Nanobody mutations at the surface of an HPr-related protein

A helical leucine, with an aspartate next to it and an asparagine in the preceding loop, marks the site studied here on the phosphotransferase system HPr-related protein from Lentisphaera. The binder is a nanobody, and both chains are numbered sequentially, without an antibody numbering scheme. All structures are models, and the effects on binding are computed from them rather than measured.

Target sequence: MNRQIKVTVSNEYGLHARPAAMIVRALGDFESEVLLKTDSEEANCRNILDLMSLAAACGQELDIHANGPDSEDAINKLKDLFESKFGE

Starting nanobody: EVQLVESGGGLVQTGGSLRLSCTASGSISSFKAMGWYRQVPGTQYELVAGITSGGRTDYEDSVKGRFTISRDNAKNTLYLQMNSLKPEDTGMYYCAGILRGSPDESWGQGTQVTVSS

Predicted complex (target, then binder):
Amino acid sequence: MNRQIKVTVSNEYGLHARPAAMIVRALGDFESEVLLKTDSEEANCRNILDLMSLAAACGQELDIHANGPDSEDAINKLKDLFESKFGE
Amino acid sequence: EVQLVESGGGLVQTGGSLRLSCTASGSISSFKAMGWYRQVPGTQYELVAGITSGGRTDYEDSVKGRFTISRDNAKNTLYLQMNSLKPEDTGMYYCAGILRGSPDESWGQGTQVTVSS
Repeated sequence: MNRQIKVTVSNEYGLHARPAAMIVRALGDFESEVLLKTDSEEANCRNILDLMSLAAACGQELDIHANGPDSEDAINKLKDLFESKFGE
Repeated sequence: EVQLVESGGGLVQTGGSLRLSCTASGSISSFKAMGWYRQVPGTQYELVAGITSGGRTDYEDSVKGRFTISRDNAKNTLYLQMNSLKPEDTGMYYCAGILRGSPDESWGQGTQVTVSS
């Protein structure tokens, strides 16, 4: 099933390699396909390089799109990471 | 389809340096991001260093200050300069990249780096 939410990057250094790696690790327990989207770009949340390529900065709003059998749980896991500022 | 080929691995003593090269069969500017992964057999791949098309670089904490990622668009080559090498840097090093408009990551076949005491 498809799920979609908006999140804001609130950690100081934005979506650099460490937060990207945390996203990829968090999705290891899920089967759903998950994308992060900006107005102009999208990134596969299972790929660190793709996530880094968004260059999302602190204060930037993103959409999380999840599709699959566990999409709600997957999206809630990522929402928690963004809300906790990736521990930064 | 763009193919990636690594070179420059080898045996080096602790404190030594190596420069890894990754040559692309097509234009390296077609990648929105590239990087180097490493793996000790039986473990997960670890992103060591990454570079975006805009030139932003990032490094895994244990190599920061010792490794430098760079690219030469004219030569279609990605580099990893590895200084102050330690035995824990030993592993198979892979070049990887994400093409614009593709969900899939391109990977090379790897080059072995072995750091002896």

That leucine, target Leu49, starts out against the nanobody's Ala33 in CDR1 and its framework residues Tyr37 and Leu47. Nanobody Lys32 forms a salt bridge with target Asp50, while Ile98 and Glu105 of CDR3 meet target Asn47. From CDR2, Arg56 and Asp58 reach the target's His16 and Ala17, respectively. All mutations below are in the nanobody, and each variant is built on and compared with the best design so far.

1. Gly50Ile, Thr52Ser, Asp58Tyr and Gly97Met together are predicted to bind far worse. No reliable complex emerges, so only the old contacts can guide an explanation. Both glycines lie at the edge of target Leu49, where large side chains may not fit, and Asp58 supplies a hydrogen bond to the backbone of target Ala17. The loss cannot be assigned to any one mutation.

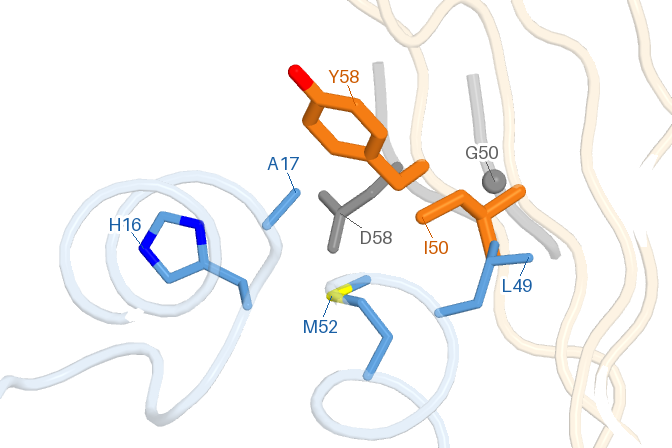
Asp58Tyr and Gly50Ile near target His16, Ala17, Leu49 and Met52, with old side chains gray, new ones orange and target residues blue. Here and below, any dashes link polar atoms that lie close in one sampled model; a bond that most other predictions lack is treated as absent in the text.

2. Pro103Ser, in CDR3, leaves predicted binding about the same. The proline has no lasting contact with the target, whereas the serine's backbone forms a hydrogen bond with target Asn44. A new bond need not bring a net gain, perhaps because it displaces bonds to water. The proline stays.

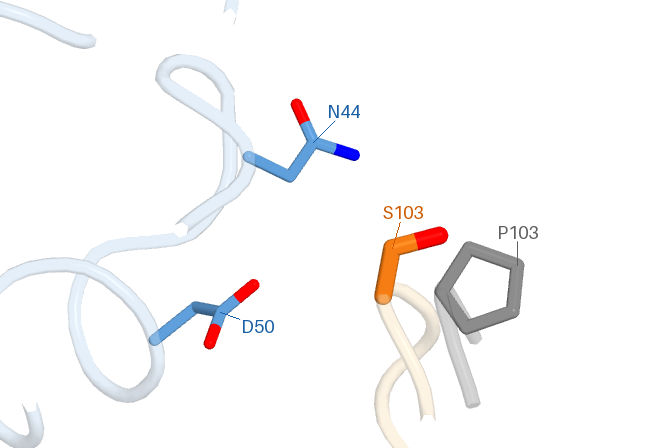
Pro103Ser with target Asn44 and Asp50.

3. With Gly50Ala in CDR2 and Gly97Phe in CDR3, the nanobody is predicted to bind much worse, and its placement becomes uncertain. Both glycines graze target Leu49, and Gly50 also grazes target Met52. Their value may be the room they leave, although the small methyl group and the large ring are not tested separately.

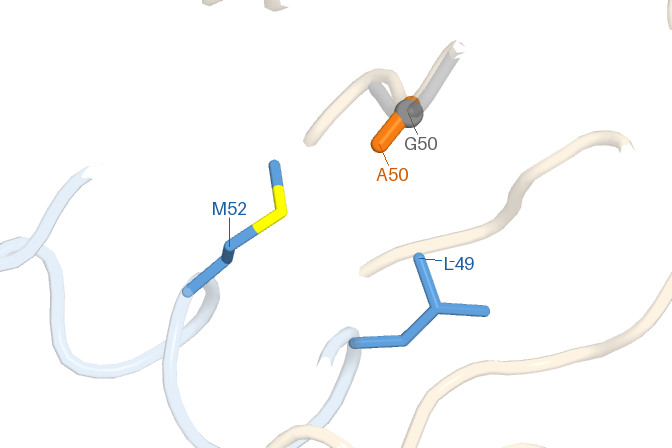
Gly50Ala laid onto the earlier design's pose, beside target Leu49 and Met52.

4. The variant carrying Ala33Val, Arg56Tyr, Gly97Gln and Glu105Gly is predicted to bind far worse, with no dependable pose. Ala33 and Gly97 both border target Leu49, so enlarging them could crowd it. Glycine at 105 also lacks the side chain that bonds to target Asn47, and Arg56 is no longer there to rest on target His16.

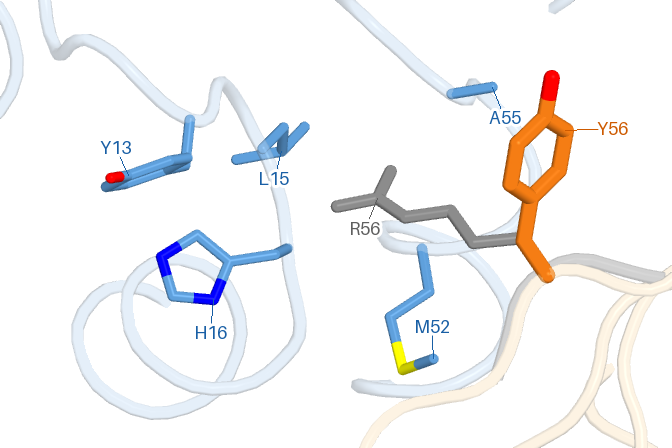
Arg56Tyr laid onto the earlier design's pose, near target Tyr13, His16 and Met52.

5. Combining Gly50Tyr, Asp58Thr, Pro103Asn and Glu105Asn gives a large drop in predicted binding. The modelled complex is too uncertain to show new contacts. A tyrosine ring may be too much for the space beside target Leu49 and Met52, and threonine may not reproduce the aspartate's bond to target Ala17. The separate effects of the CDR3 mutations are hidden.

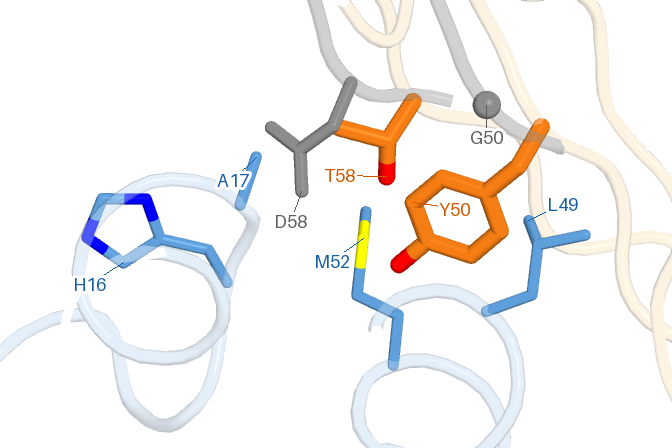
Asp58Thr and Gly50Tyr near target His16, Ala17, Leu49 and Met52.

6. Lys32His, Ala33Val, Arg56Thr and Ala96Leu yield a variant expected to bind far worse, again without a settled pose. Histidine is shorter than lysine and mostly uncharged at neutral pH, making it a poor substitute in the salt bridge to target Asp50. The two alanines adjoin target Leu49, so branched replacements may also obstruct it.

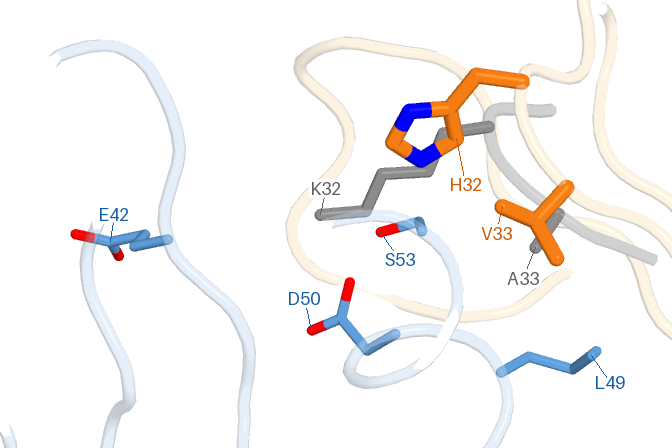
Ala33Val and Lys32His near target Leu49, Asp50 and Ser53.

7. For Gly35Met, Asp58Trp, Ala96Leu and Ile98Thr, the prediction is much worse binding and no trustworthy arrangement of the chains. Gly35 of CDR1 and Ala96 of CDR3 lightly touch target Leu49, and both gain bulk. Tryptophan also removes the carboxylate facing target Ala17, while threonine makes the contact with target Asn47 and Asp50 more polar. Any of these could contribute.

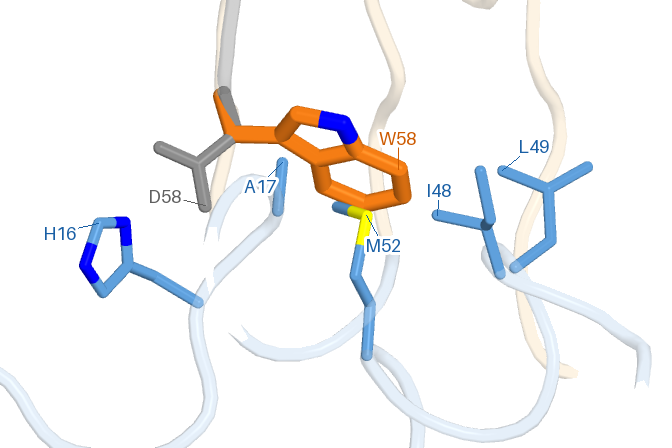
Asp58Trp laid onto the earlier design's pose, near target His16, Ala17 and Ile48.

8. Glu105Asn alone is predicted to bind better and becomes the best design so far. Both side chains form a hydrogen bond with target Asn47, but the shorter, neutral amide may suit a surface that also carries the negative Asp50. Elsewhere, the backbone of nanobody Pro103 gains a bond to target Asn44, and Lys32 stops packing against target Ser53.

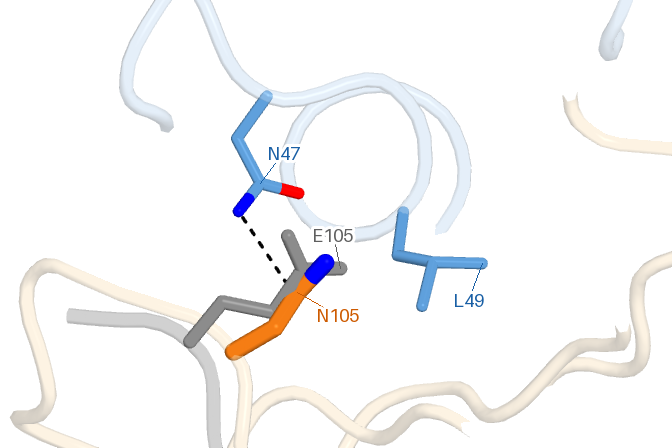
Glu105Asn with target Asn47 and Leu49.

9. Lys32Gly with Thr52Ile is predicted to bind worse and is set aside. In CDR2, isoleucine packs against target Met52, which threonine only brushes. Glycine, however, gives up the salt bridge to target Asp50 for a faint contact with target Ser53, and the bond from nanobody Pro103 to target Asn44 disappears. The missing charge pair is a likely cause, though it is not isolated.

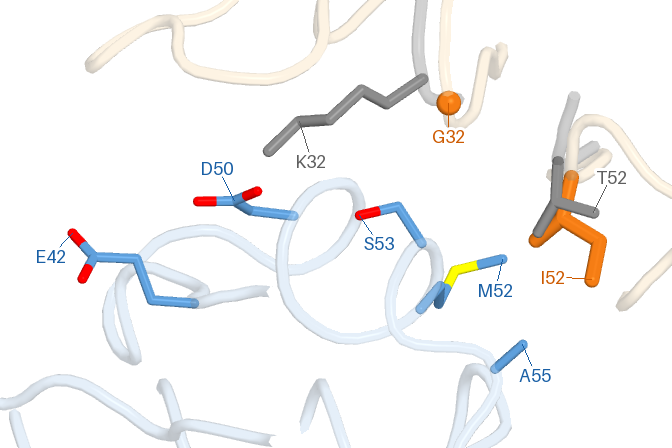
Thr52Ile and Lys32Gly near target Asp50, Met52 and Ser53.

10. Asn105Tyr is predicted to bind far worse. The ring lies against target Asn47 without making the asparagine's hydrogen bond, and nanobody Pro103 loses its backbone bond to target Asn44. Since this is a single mutation, it suggests that position 105 needs a well-placed polar group more than added surface.

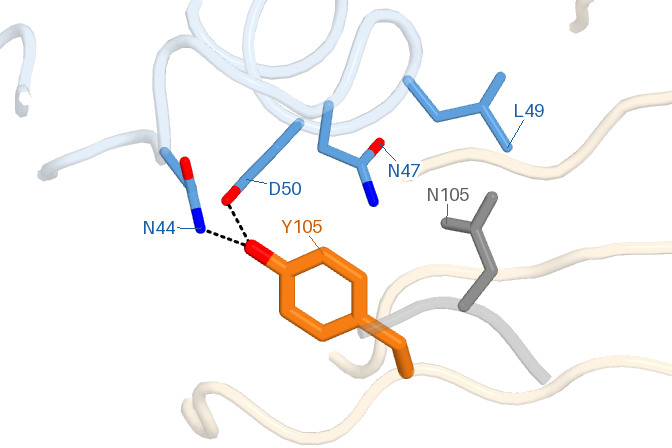
Asn105Tyr among target Asn44, Asn47, Leu49 and Asp50.

11. Introducing Lys32His, Gly35Glu, Arg56His and Asp104Ser makes predicted binding much worse and leaves the pose unresolved. Lysine's salt bridge to target Asp50 is at stake, as is the bond that Arg56 now makes to the backbone of target Tyr13. Glutamate at 35 would also put a charge beside the nonpolar target Leu49. Asp104 has only a marginal contact with target Asn47 to lose.

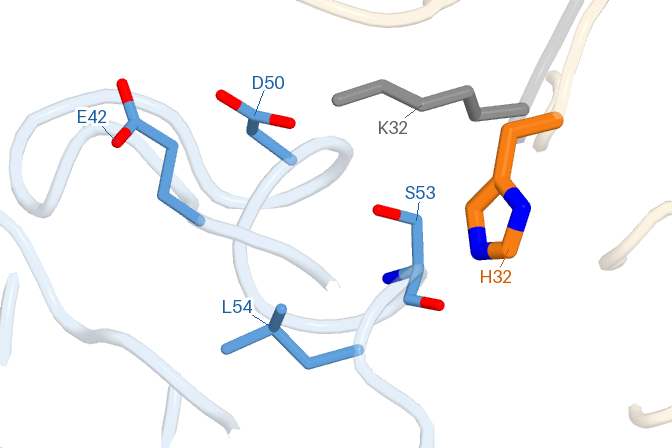
Lys32His laid onto the earlier design's pose, near target Glu42, Asp50 and Ser53.

12. Ile98Leu makes little difference to predicted binding and is not kept. The two isomers both pack against target Leu49 and Asp50, which suggests some tolerance of shape at this CDR3 position. Nanobody Lys32 regains its contact with target Ser53, while Pro103 loses its bond to target Asn44.

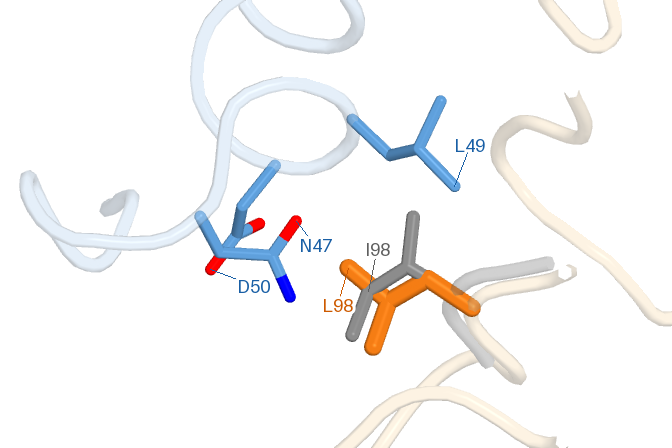
Ile98Leu beside target Asn47, Leu49 and Asp50.

13. Ile98Val paired with Pro103Ser is predicted to bind better, and both are carried forward. Valine preserves the packing on target Leu49 and Asp50 with a smaller side chain. Serine rests against target Asn44, and its backbone bonds to target Asn47 as well as Asn44. The loop may sit more closely, but Pro103Ser had no clear effect in variant 2, so the gain could depend on Val98 or on Asn105.

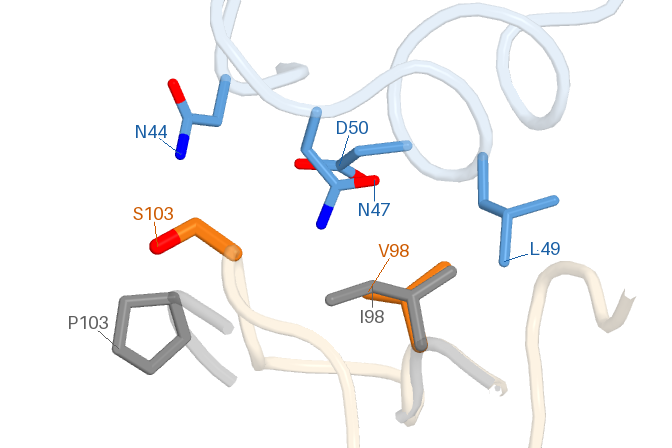
Ile98Val and Pro103Ser with target Asn44, Asn47, Leu49 and Asp50.

14. With Ser30Asn and Asp104Glu, predicted binding is essentially unchanged, and neither is adopted here. Position 30 in CDR1 makes no persistent contact with either side chain. At 104, both acids only skim target Asn44 and Asn47, consistent with a position at the rim of the interface.

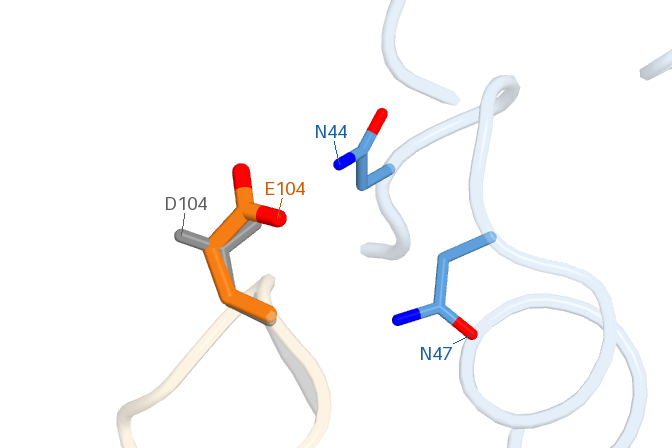
Asp104Glu near target Asn44 and Asn47.

15. Arg56Asn and Ser103Leu are predicted to bind about as well as the best design so far, which is retained. Asparagine loses the arginine's contacts with target Tyr13 and His16. Leucine keeps the backbone bonds at 103 and spreads over the target's Leu35, Glu42, Ala43 and Asn44, while nanobody Asp104 gains a bond to that asparagine. The gains and losses may cancel, or each may be small.

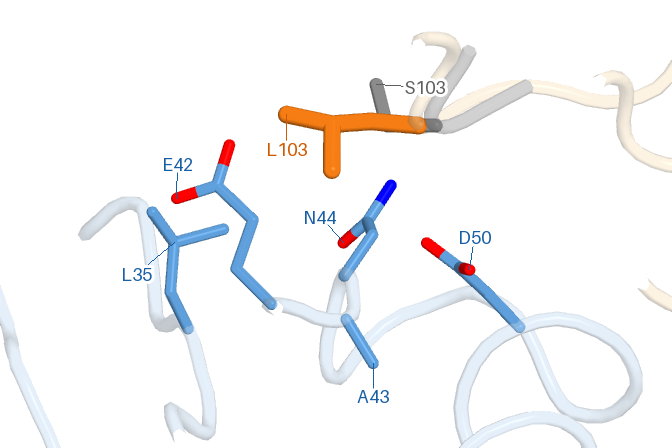
Ser103Leu with target Leu35, Glu42, Ala43 and Asn44.

16. The combination of Ser29Thr, Thr52Ile, Arg56Met and Asp104Glu is predicted to bind better, and all are carried forward. Threonine already packs on target Met52 in this background, and isoleucine offers that side chain a more hydrophobic partner. Methionine at 56 gives up the contacts with target Tyr13 and His16, position 29 stays clear of the target, and 104 remains marginal. Ile52 is a plausible contributor, now with Lys32 present as it was not in variant 9, but the contacts do not clearly explain the gain.

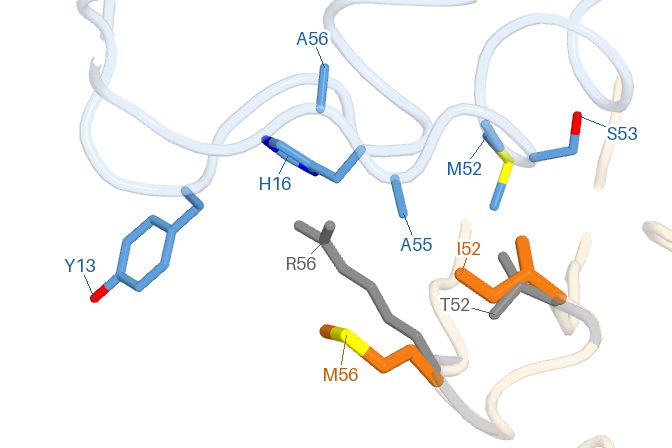
Thr52Ile and Arg56Met near target Tyr13, His16, Met52 and Ser53.

17. Gly35Arg, Asp58Glu, Ser102Gly and Glu104Lys produce a variant predicted to bind far worse, for which no convincing pose is found. Asp58 by now bonds to target His16 as well as the backbone of Ala17, a geometry that the longer glutamate might upset. Arginine at 35 would bring bulk and charge next to target Leu49. The residues replaced at 102 and 104 make only slight contacts.

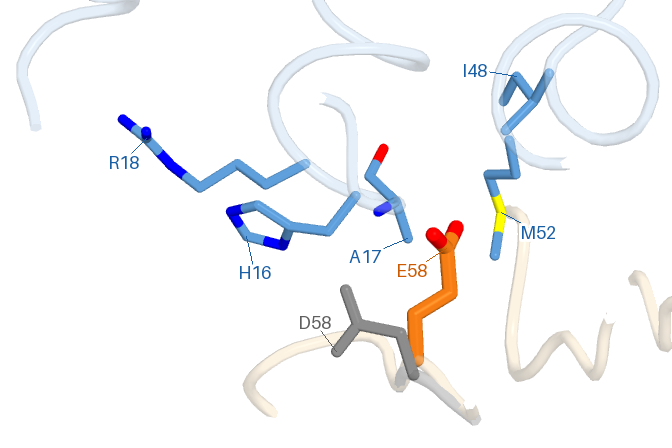
Asp58Glu laid onto the earlier design's pose, near target His16, Ala17 and Arg18.

18. Thr29Ser, a return to the starting residue, is predicted to bind about the same, so threonine remains. Neither side chain stays in contact with the target, and the result suggests that Ser29Thr added little to variant 16.

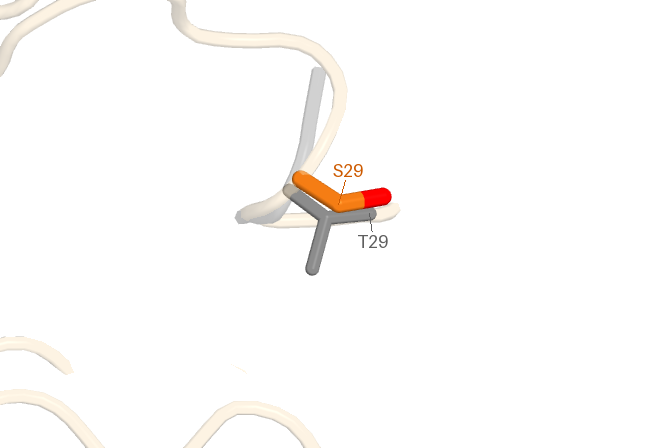
Thr29Ser, with no target residue close enough to be drawn.

The best design overall is variant 16, which carries Ser29Thr, Thr52Ile, Arg56Met, Ile98Val, Pro103Ser, Asp104Glu and Glu105Asn. It is predicted to bind far better than the starting nanobody, and its interface is modelled with confidence.

Final nanobody: EVQLVESGGGLVQTGGSLRLSCTASGSITSFKAMGWYRQVPGTQYELVAGIISGGMTDYEDSVKGRFTISRDNAKNTLYLQMNSLKPEDTGMYYCAGVLRGSSENSWGQGTQVTVSS

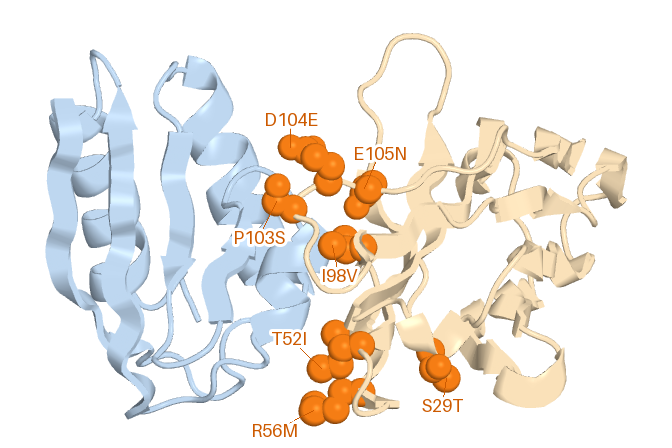
The whole final complex, with the target pale blue, the nanobody pale orange and side chains that differ from the start as orange spheres.

For this target, the predictions favor a nonpolar cradle around its Leu49, made from the nanobody's Ala33, Tyr37, Leu47 and a modest aliphatic residue such as valine at 98. Isoleucine at nanobody position 52 suits the neighbouring target Met52. Around this core they favor polar partners: Lys32 for target Asp50, Asp58 for target His16 and Ala17, and a CDR3 backbone at 103 that reaches target Asn44 and Asn47. The best isolated evidence is for a small, neutral hydrogen-bonding side chain at 105, facing target Asn47. Nanobody positions 29, 30, 56 and 104 appear more tolerant.

The predictions argue against tyrosine at 105, against removing the charge at 32, and against enlarging the nanobody's Gly35, Gly50, Ala96 or Gly97. Every variant without a reliable pose enlarges at least one of these small residues. Such changes, like those at 32, 33 and 58, always come with other mutations, so their individual costs are unknown, but the pattern favors leaving room for target Leu49.